The binder, a nanobody, covered a patch of β-strands and adjoining helices and loops on an ATP-dependent zinc protease from Chitinophagales. This surface offered an exposed strand edge and hydrophobic side chains flanked by charged residues. All structures and binding changes described here were computed, not measured.

Target sequence: MKKDFRHIIGRTDKVDFPELDLYNIEAKIDSGAYTSSIHCENVMAFYSQNDHYVSFTIYDKEMPITKEGKVFASKQVKNSFGQIEYRYSINTVINLFGENYIIELALTNRSSMKFPVLLGRKLLRDHFIVDVTRQNLSYREKIKKQVNAEKPYKPGTKKDRLQ

Starting binder: QVQLQESGGGLVQAGDSLRLSCAASGRTFSIKAMGWFRQAPGKEREFVAGIMWNSDYTHYADFVKGRFTISRDNVKNTVYLQMNSLKPEDTAVYYCAAAVRPVKISGSEGYDYWGQGTQVTVSS

This is the structural model for those sequences.
């Protein structure tokens, strides 16, 4: 018999991006979006030694932090003024329910101050069932485990042990 | 649209080393992660190690900690599993897998493409 490994996820959560050193970031589960995204500013692509990179600024507790990542995808889009823009994505790790997922994360240049992160259908379709009446299910599970262990768990601690 | 071919399996003695290779071809630009899985007779397939395609992020099953190392060569589109200090319980068919969708790195369900497997046999 096939096991159903999908978690129930609520309409919002607080999520961790260990590779980006971001923790407890406010996220909206957005079934209307295809690709997951993070709000950033100063998105600038460049080449280094024939590899394509992107520099971007994200906010961690209102502190701007500049990160770099290898471009996974880029696409040309037309904004509401008819101008051509490039939008970039990276691959990164998100921790949800104590498990590490490799995801594509689009680098959006649009403000959404309540929920900097949107989790889209690419991630949701195969891994989660959405319960719009609930919130912070992954975060609550993380906090409950930390209290029961009497020591905090960092998301990604198990990967550090295994490397 | 992605084809995977494993190599490097064989018969060795306990304590020996082997290096497995997995060559990817086809639409390799879409790969997000590669993983190694293994299956012994009568057992379920289990995760061994995974690597993110465009970063140094790796993840290992607890049972292989310290003995196996996953690595990649993006120019050759190849992933390696260096297996050291092999034990008889490591005897299994080893499968390479690739994910082109968001994937739980240790979960077989998220891997879209699979190789045919290579046999590793460790005698005492």
């Amino acid at each position: 018999m096939k096991k159903d490994f999908r978690h129930i996820i609520g309409r919002t959560d607080k999520v961790d991006f260990p590779e980006l050193d971001l923790y407890n970031i406010e996220a909206k589960i957005d079934s209307g979006a295809y690709t997951s995204s993070i709000h950033c500013e100063n998105v600038m692509a460049f080449y280094s030694q024939n590899d394509h990179y992107v520099s971007f600024t994200i906010y961690d507790k209102e502190m701007p932090i500049t990160k770099e990542g290898k471009v996974f995808a880029s696409k040309q889009v037309k904004n509401s003024f008819g101008q051509i823009e490039y939008r970039y994505s990276i691959n990164t790790v998100i921790n949800l329910f104590g498990e590490n997922y490799i995801i594509e994360l689009a680098l959006t240049n649009r403000s959404s101050m309540k929920f900097p992160v949107l989790l889209g259908r690419k991630l949701l379709r195969d891994h989660f069932i959405v319960d719009v009446t609930r919130q912070n299910l992954s975060y609550r599970e993380k906090i409950k485990k930390q209290v029961n262990a009497e020591k905090p768990y960092k998301p990604g601690t198990k990967k550090d042990r295994l490397q | 649209q992605v084809q995977l071919q494993e190599s490097g399996g064989g018969l060795v003695q306990a304590g020996d080393s082997l290096r497995l290779s997995c060559a990817a071809s086809g639409r390799t630009f879409s790969i997000k992660a590669m993983g190694w899985f293994r299956q012994a007779p009568g057992k379920e397939r289990e995760f061994v190690a995974g690597i993110m395609w465009n970063s140094d992020y790796t993840h290992y099953a607890d049972f292989v900690k310290g003995r196996f190392t996953i690595s990649r060569d993006n120019v050759k589109n190849t992933v390696y599993l260096q297996m050291n200090s092999l034990k008889p319980e490591d005897t299994a068919v080893y499968y390479c897998a690739a994910a082109v969708r968001p994937v739980k790195i240790s979960g077989s369900e998220g891997y879209d493409y699979w190789g045919q497997g290579t046999q590793v046999t460790v005698s005492s």

Residues are numbered sequentially along each chain, not by an antibody scheme. In the starting design, Val103 and Ile105 of the binder's CDR3 loop formed backbone hydrogen bonds with the target strand at Ile102 and Asn100. CDR2 lay against target Asn91, Thr92, Val93 and Ile102, while Lys32 of CDR1 formed a salt bridge with target Glu104. Each variant was compared with its parent, the best design up to that point.

## Variant 1: P102F

Binder Pro102, in CDR3, rested against target Ile103, Lys122 and Leu123, and its backbone hydrogen-bonded to His127. When P102F was introduced, predicted affinity fell sharply, and the parent was kept. The variant could not be placed reliably on the target, suggesting that the site had no room for a phenyl ring.

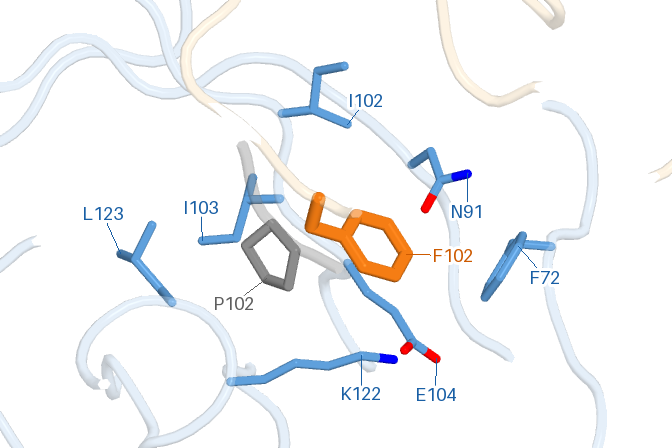
P102F near target Ile103, Lys122 and Leu123, with the old side chain in gray, the new one in orange and target residues in blue. Throughout, dashed lines are the polar contacts of just the one model drawn; the text follows the consensus of the predictions, so the two can differ.

## Variant 2: M52F

Met52, in the binder's CDR2, lay against target Asn91, Thr92 and Ile102. If M52F were made, the prediction indicated, binding would be severely compromised, so it was not retained. No dependable binding arrangement emerged. A rigid ring may have been unable to follow the surface as flexible methionine did.

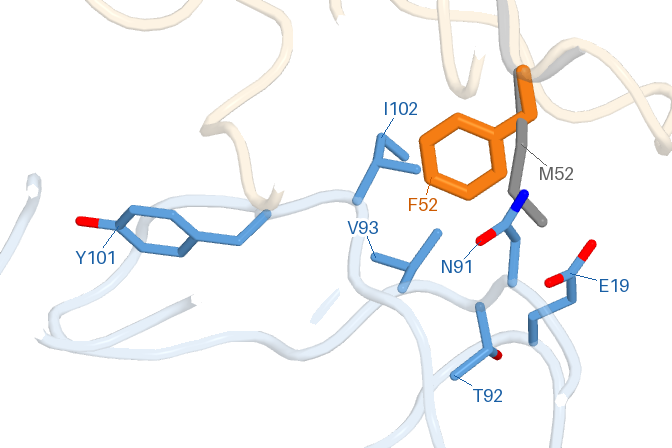
M52F overlaid on the parent's pose, with target Asn91, Thr92 and Ile102.

## Variant 3: K104Q

Binder Lys104, in CDR3, contacted target Glu99 and Tyr101 and formed a salt bridge with the glutamate. For the K104Q variant, binding was expected to be much weaker than the parent's, and lysine stayed. The modelled complex was uncertain. Glutamine is shorter and neutral, so lost reach, lost charge or both could have been responsible.

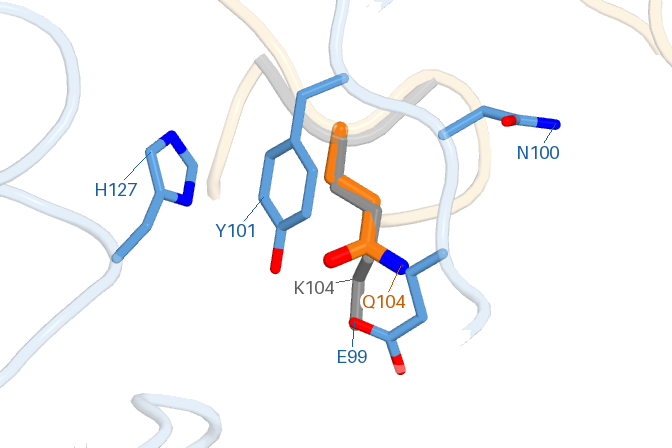
K104Q superimposed on the parent's pose, beside target Glu99 and Tyr101.

## Variant 4: F29I

Phe29, in the binder's CDR1, only grazed target Phe72. Against the parent, F29I roughly tied in predicted binding and was not adopted. Isoleucine made the same marginal contact, suggesting that this position contributed little to the interface with either hydrophobic side chain.

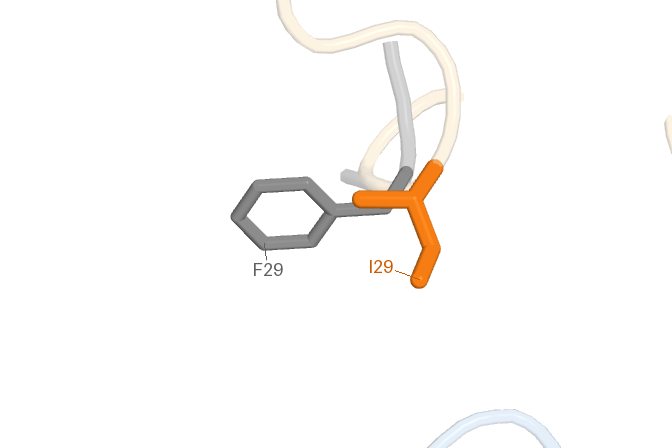
F29I, with no target residue near enough to be shown.

## Variant 5: A33S

Binder Ala33, in CDR1, made only glancing contact with target Ile102. When A33S was put into the binder, computed affinity dropped steeply, and alanine was kept. No reliable complex was obtained, and so slight a contact did not explain the size of the loss. The added hydroxyl may have been poorly accommodated in a tight, nonpolar space.

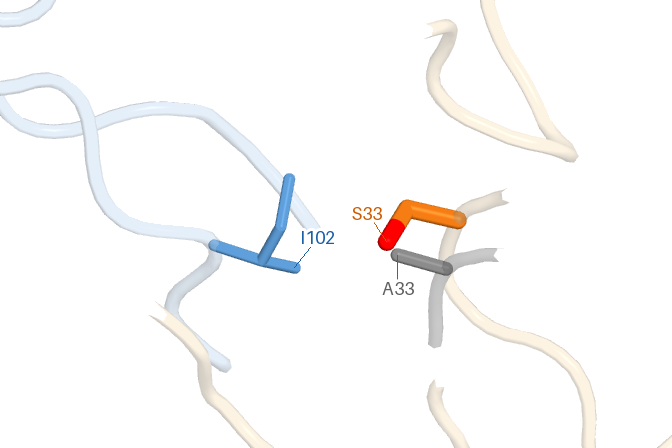
A33S beside target Ile102.

## Variant 6: Y57F

Tyr57, in the binder's CDR2, packed against target Val93, Asn100 and Ile102 and hydrogen-bonded to Asn100. If Y57F were made, modelled binding would be essentially unchanged, so the parent remained.

Phenylalanine kept Val93 and Asn100 and reached target Pro18 and Glu19, but lost Ile102 and the hydrogen bond. Binder His59 now hydrogen-bonded to Asn100, and binder Lys32 and Met52 gained target Phe72 and Val93, respectively. Binder Arg101 lost both its salt bridge to target Asp126 and its unfavorable proximity to Arg125, while binder Pro102 lost target Ile103. These gains and losses apparently cancelled.

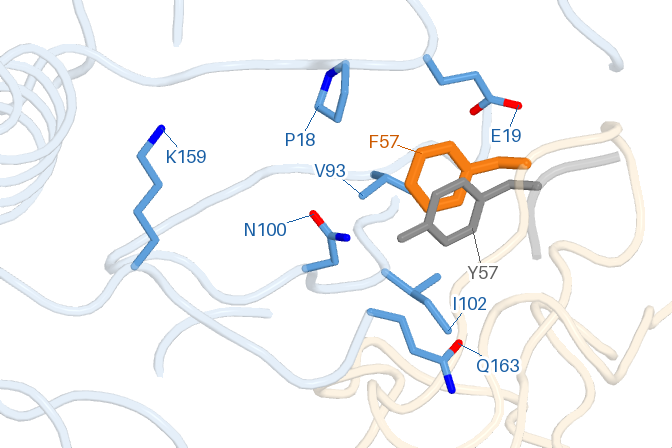
Y57F among target Pro18, Glu19, Val93, Asn100 and Ile102.

## Variant 7: Y57N

Y57N replaced the same binder tyrosine, which covered target Val93, Asn100 and Ile102, with a small amide. Binding was expected to be far weaker than the parent's, and the substitution was dropped. The variant had no well-defined position on the target. Taken with Y57F, this implied that the ring mattered more than the hydroxyl.

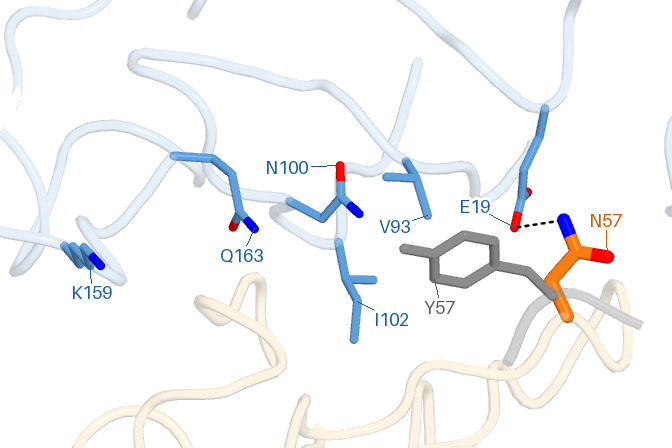
Y57N with target Glu19, Val93, Asn100 and Ile102.

## Variant 8: N54S

Asn54, in the binder's CDR2, leaned on target Lys70. Against the parent, N54S won by a wide margin in predicted binding and was carried forward. Serine only brushed target Lys70 and Asn91, but binder Lys32 gained a hydrogen bond to Asn91. The smaller side chain may have relieved crowding and let nearby polar groups pair more favorably.

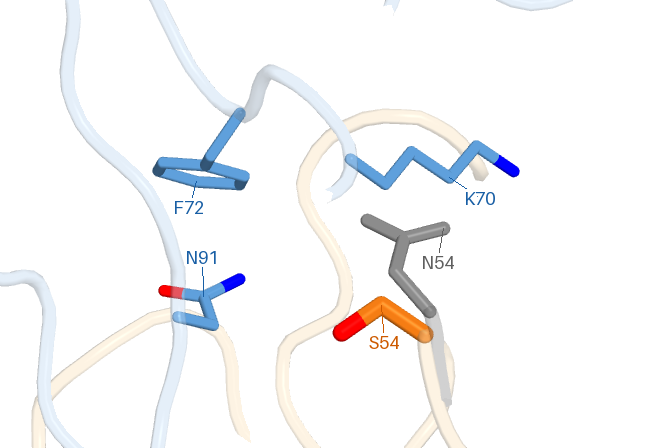
N54S near target Lys70, Phe72 and Asn91.

## Variant 9: M52L

In the new parent, binder Met52 still contacted target Asn91, Thr92 and Ile102. When M52L was introduced, predicted affinity fell greatly, so methionine was retained.

Leucine kept Thr92 and Ile102 but exchanged Asn91 for Val93. Binder Tyr57 lost its packing against target Asn100 and Ile102 and met Glu19 instead. Binder Ala33 gained contact with target Ile102, binder His59 hydrogen-bonded to target Asn100, and binder Arg101 no longer sat near target Arg125, but these changes evidently did not compensate. Branched leucine may have disturbed the seating of the neighboring tyrosine.

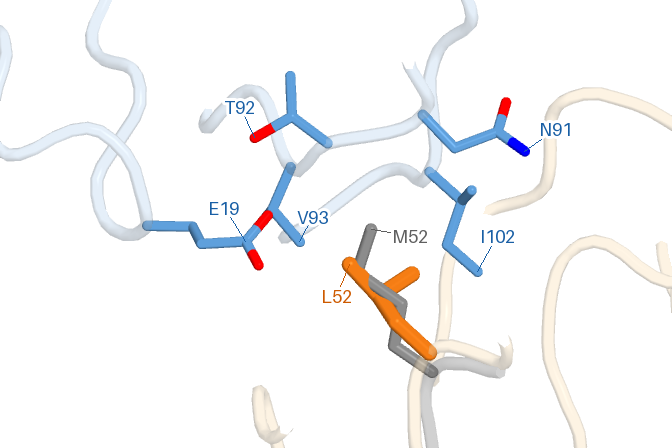
M52L with target Asn91, Thr92, Val93 and Ile102.

## Variant 10: S106T

Ser106, in the binder's CDR3, had no persistent contact with the target. If S106T were made, binding was predicted to improve, and this variant became the parent, with N54S retained. Threonine also made no lasting contact, so the interface did not explain the gain. Its β-branched side chain might have steadied the adjacent segment that paired with the target strand.

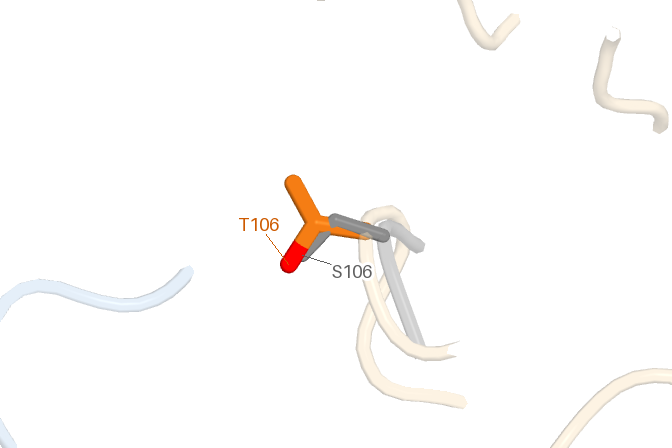
S106T, with no target residue close enough to appear.

## Variant 11: I105Q

Binder Ile105, in CDR3, shared a backbone hydrogen bond with target Asn100. For the I105Q variant, expected binding was much weaker than the parent's, and isoleucine stayed. No trustworthy pose was found. Glutamine has the same backbone groups, so the cause probably lay in isoleucine's preference for extended strands or in its hydrophobic surface, which had touched target Ile102 in the starting design.

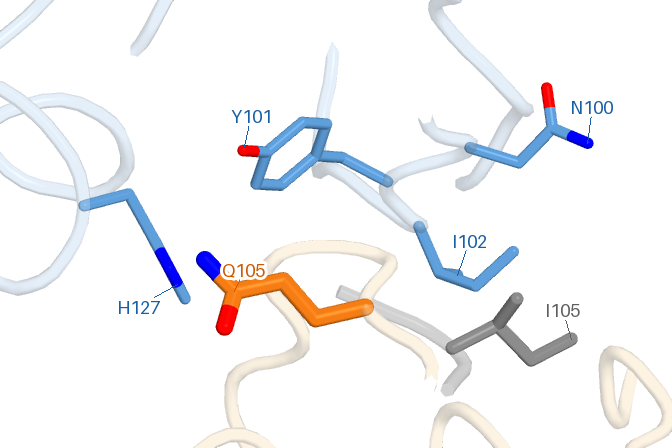
I105Q laid over the parent's pose, with target Asn100, Tyr101 and Ile102.

## Variant 12: K104N

Binder Lys104 still lay along target Tyr101 and paired with Glu99. Against the parent, K104N lost heavily in predicted binding and was set aside. As with glutamine, the binder's placement became uncertain. The two amide substitutions together suggested that this aromatic and acidic patch preferred a long, positively charged side chain.

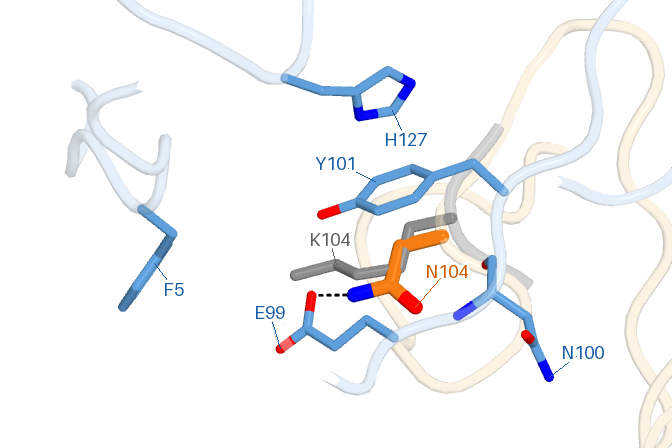
K104N near target Glu99, Asn100, Tyr101 and His127.

## Variant 13: S30L

Ser30, in the binder's CDR1, lightly touched target Phe72. When S30L was put into the binder, computed affinity held about level, and the parent was unchanged. Leucine likewise only skimmed Phe72. As at position 29, the side chain was probably too peripheral to bury useful hydrophobic surface.

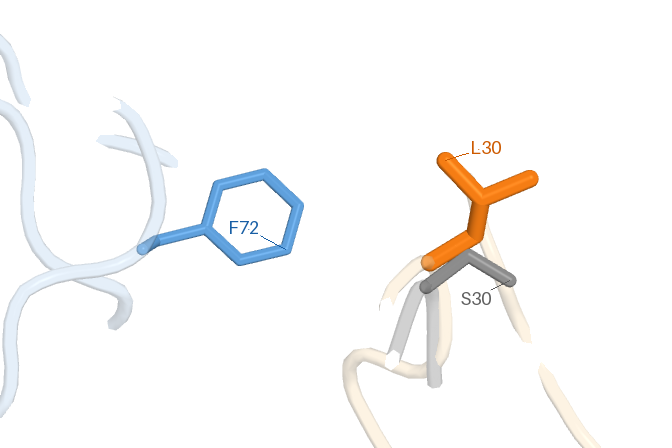
S30L beside target Phe72.

## Variant 14: M52H

M52H placed an imidazole ring where binder Met52 met target Asn91, Thr92 and Ile102. With this substitution, modelled binding would be badly compromised, so it was not kept. The complex could not be predicted with confidence. Polarity may have contributed, but the losses with nonpolar phenylalanine and leucine pointed to a need for methionine's slender, flexible shape.

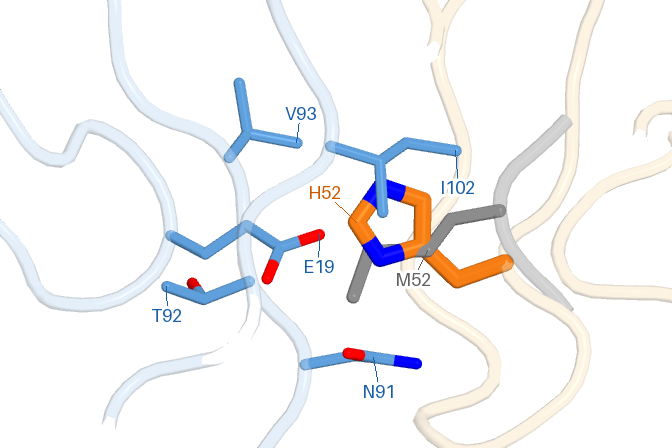
M52H among target Asn91, Thr92, Val93 and Ile102.

## Variant 15: P102D

Binder Pro102 remained against target Ile103, Lys122 and Leu123, with a backbone hydrogen bond to His127. For the P102D variant, binding was expected to be stronger than the parent's, and the substitution was adopted.

Aspartate kept the packing contacts and, in place of the His127 bond, hydrogen-bonded to the backbone of target Glu104 and Leu123. Binder Lys32 also gained contact with target Phe72. Unlike phenylalanine, aspartate was probably small enough to fit while satisfying backbone amides, and nearby target Lys122 may have helped accommodate its charge.

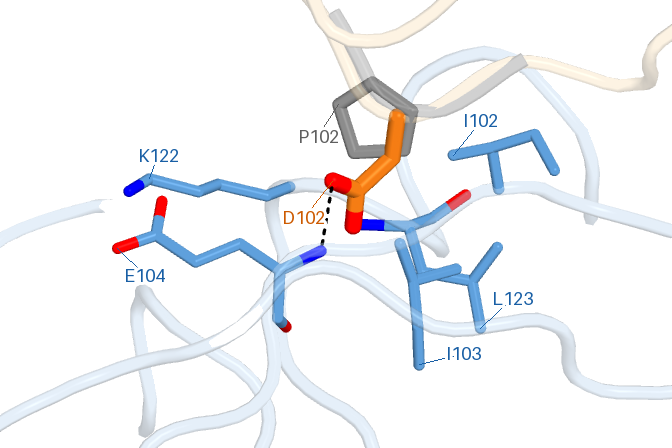
P102D with target Ile103, Glu104, Lys122 and Leu123.

## Final design and target preferences

The best design was N54S/P102D/S106T, whose predicted binding was far better than that of the starting design.

Final binder: QVQLQESGGGLVQAGDSLRLSCAASGRTFSIKAMGWFRQAPGKEREFVAGIMWSSDYTHYADFVKGRFTISRDNVKNTVYLQMNSLKPEDTAVYYCAAAVRDVKITGSEGYDYWGQGTQVTVSS

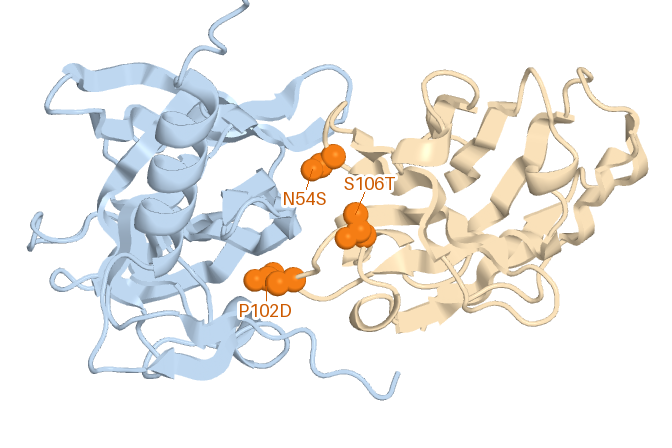
The whole final complex, with the target in pale blue, the binder in pale orange and the N54S/P102D/S106T side chains as orange spheres.

The final interface was modelled with confidence. The predictions favored a CDR3 that paired with the target strand through binder Val103 and Ile105, both β-branched and both packed against target Ile102. They preferred a compact hydrogen-bond acceptor, aspartate, at binder position 102 and threonine over serine at 106. Lysine was favored at binder position 104, although in the final complex it lay against target Glu99 and Tyr101 without the salt bridge, so its length may have mattered alongside its charge.

In the binder's CDR2, the predictions favored flexible methionine at 52, small serine at 54 and an aromatic ring at 57. Binder Lys32, Ser55 and Arg101 supplied polar links to target Glu104, Glu19 and Asp126, respectively, but like Val103 they were never varied. The substitutions at peripheral binder positions 29 and 30 made little difference. The binder changes to avoid, according to the predictions, were rings or branching at 52, a bulky aromatic at 102, neutral amides at 57, 104 or 105, and even a small added hydroxyl at 33.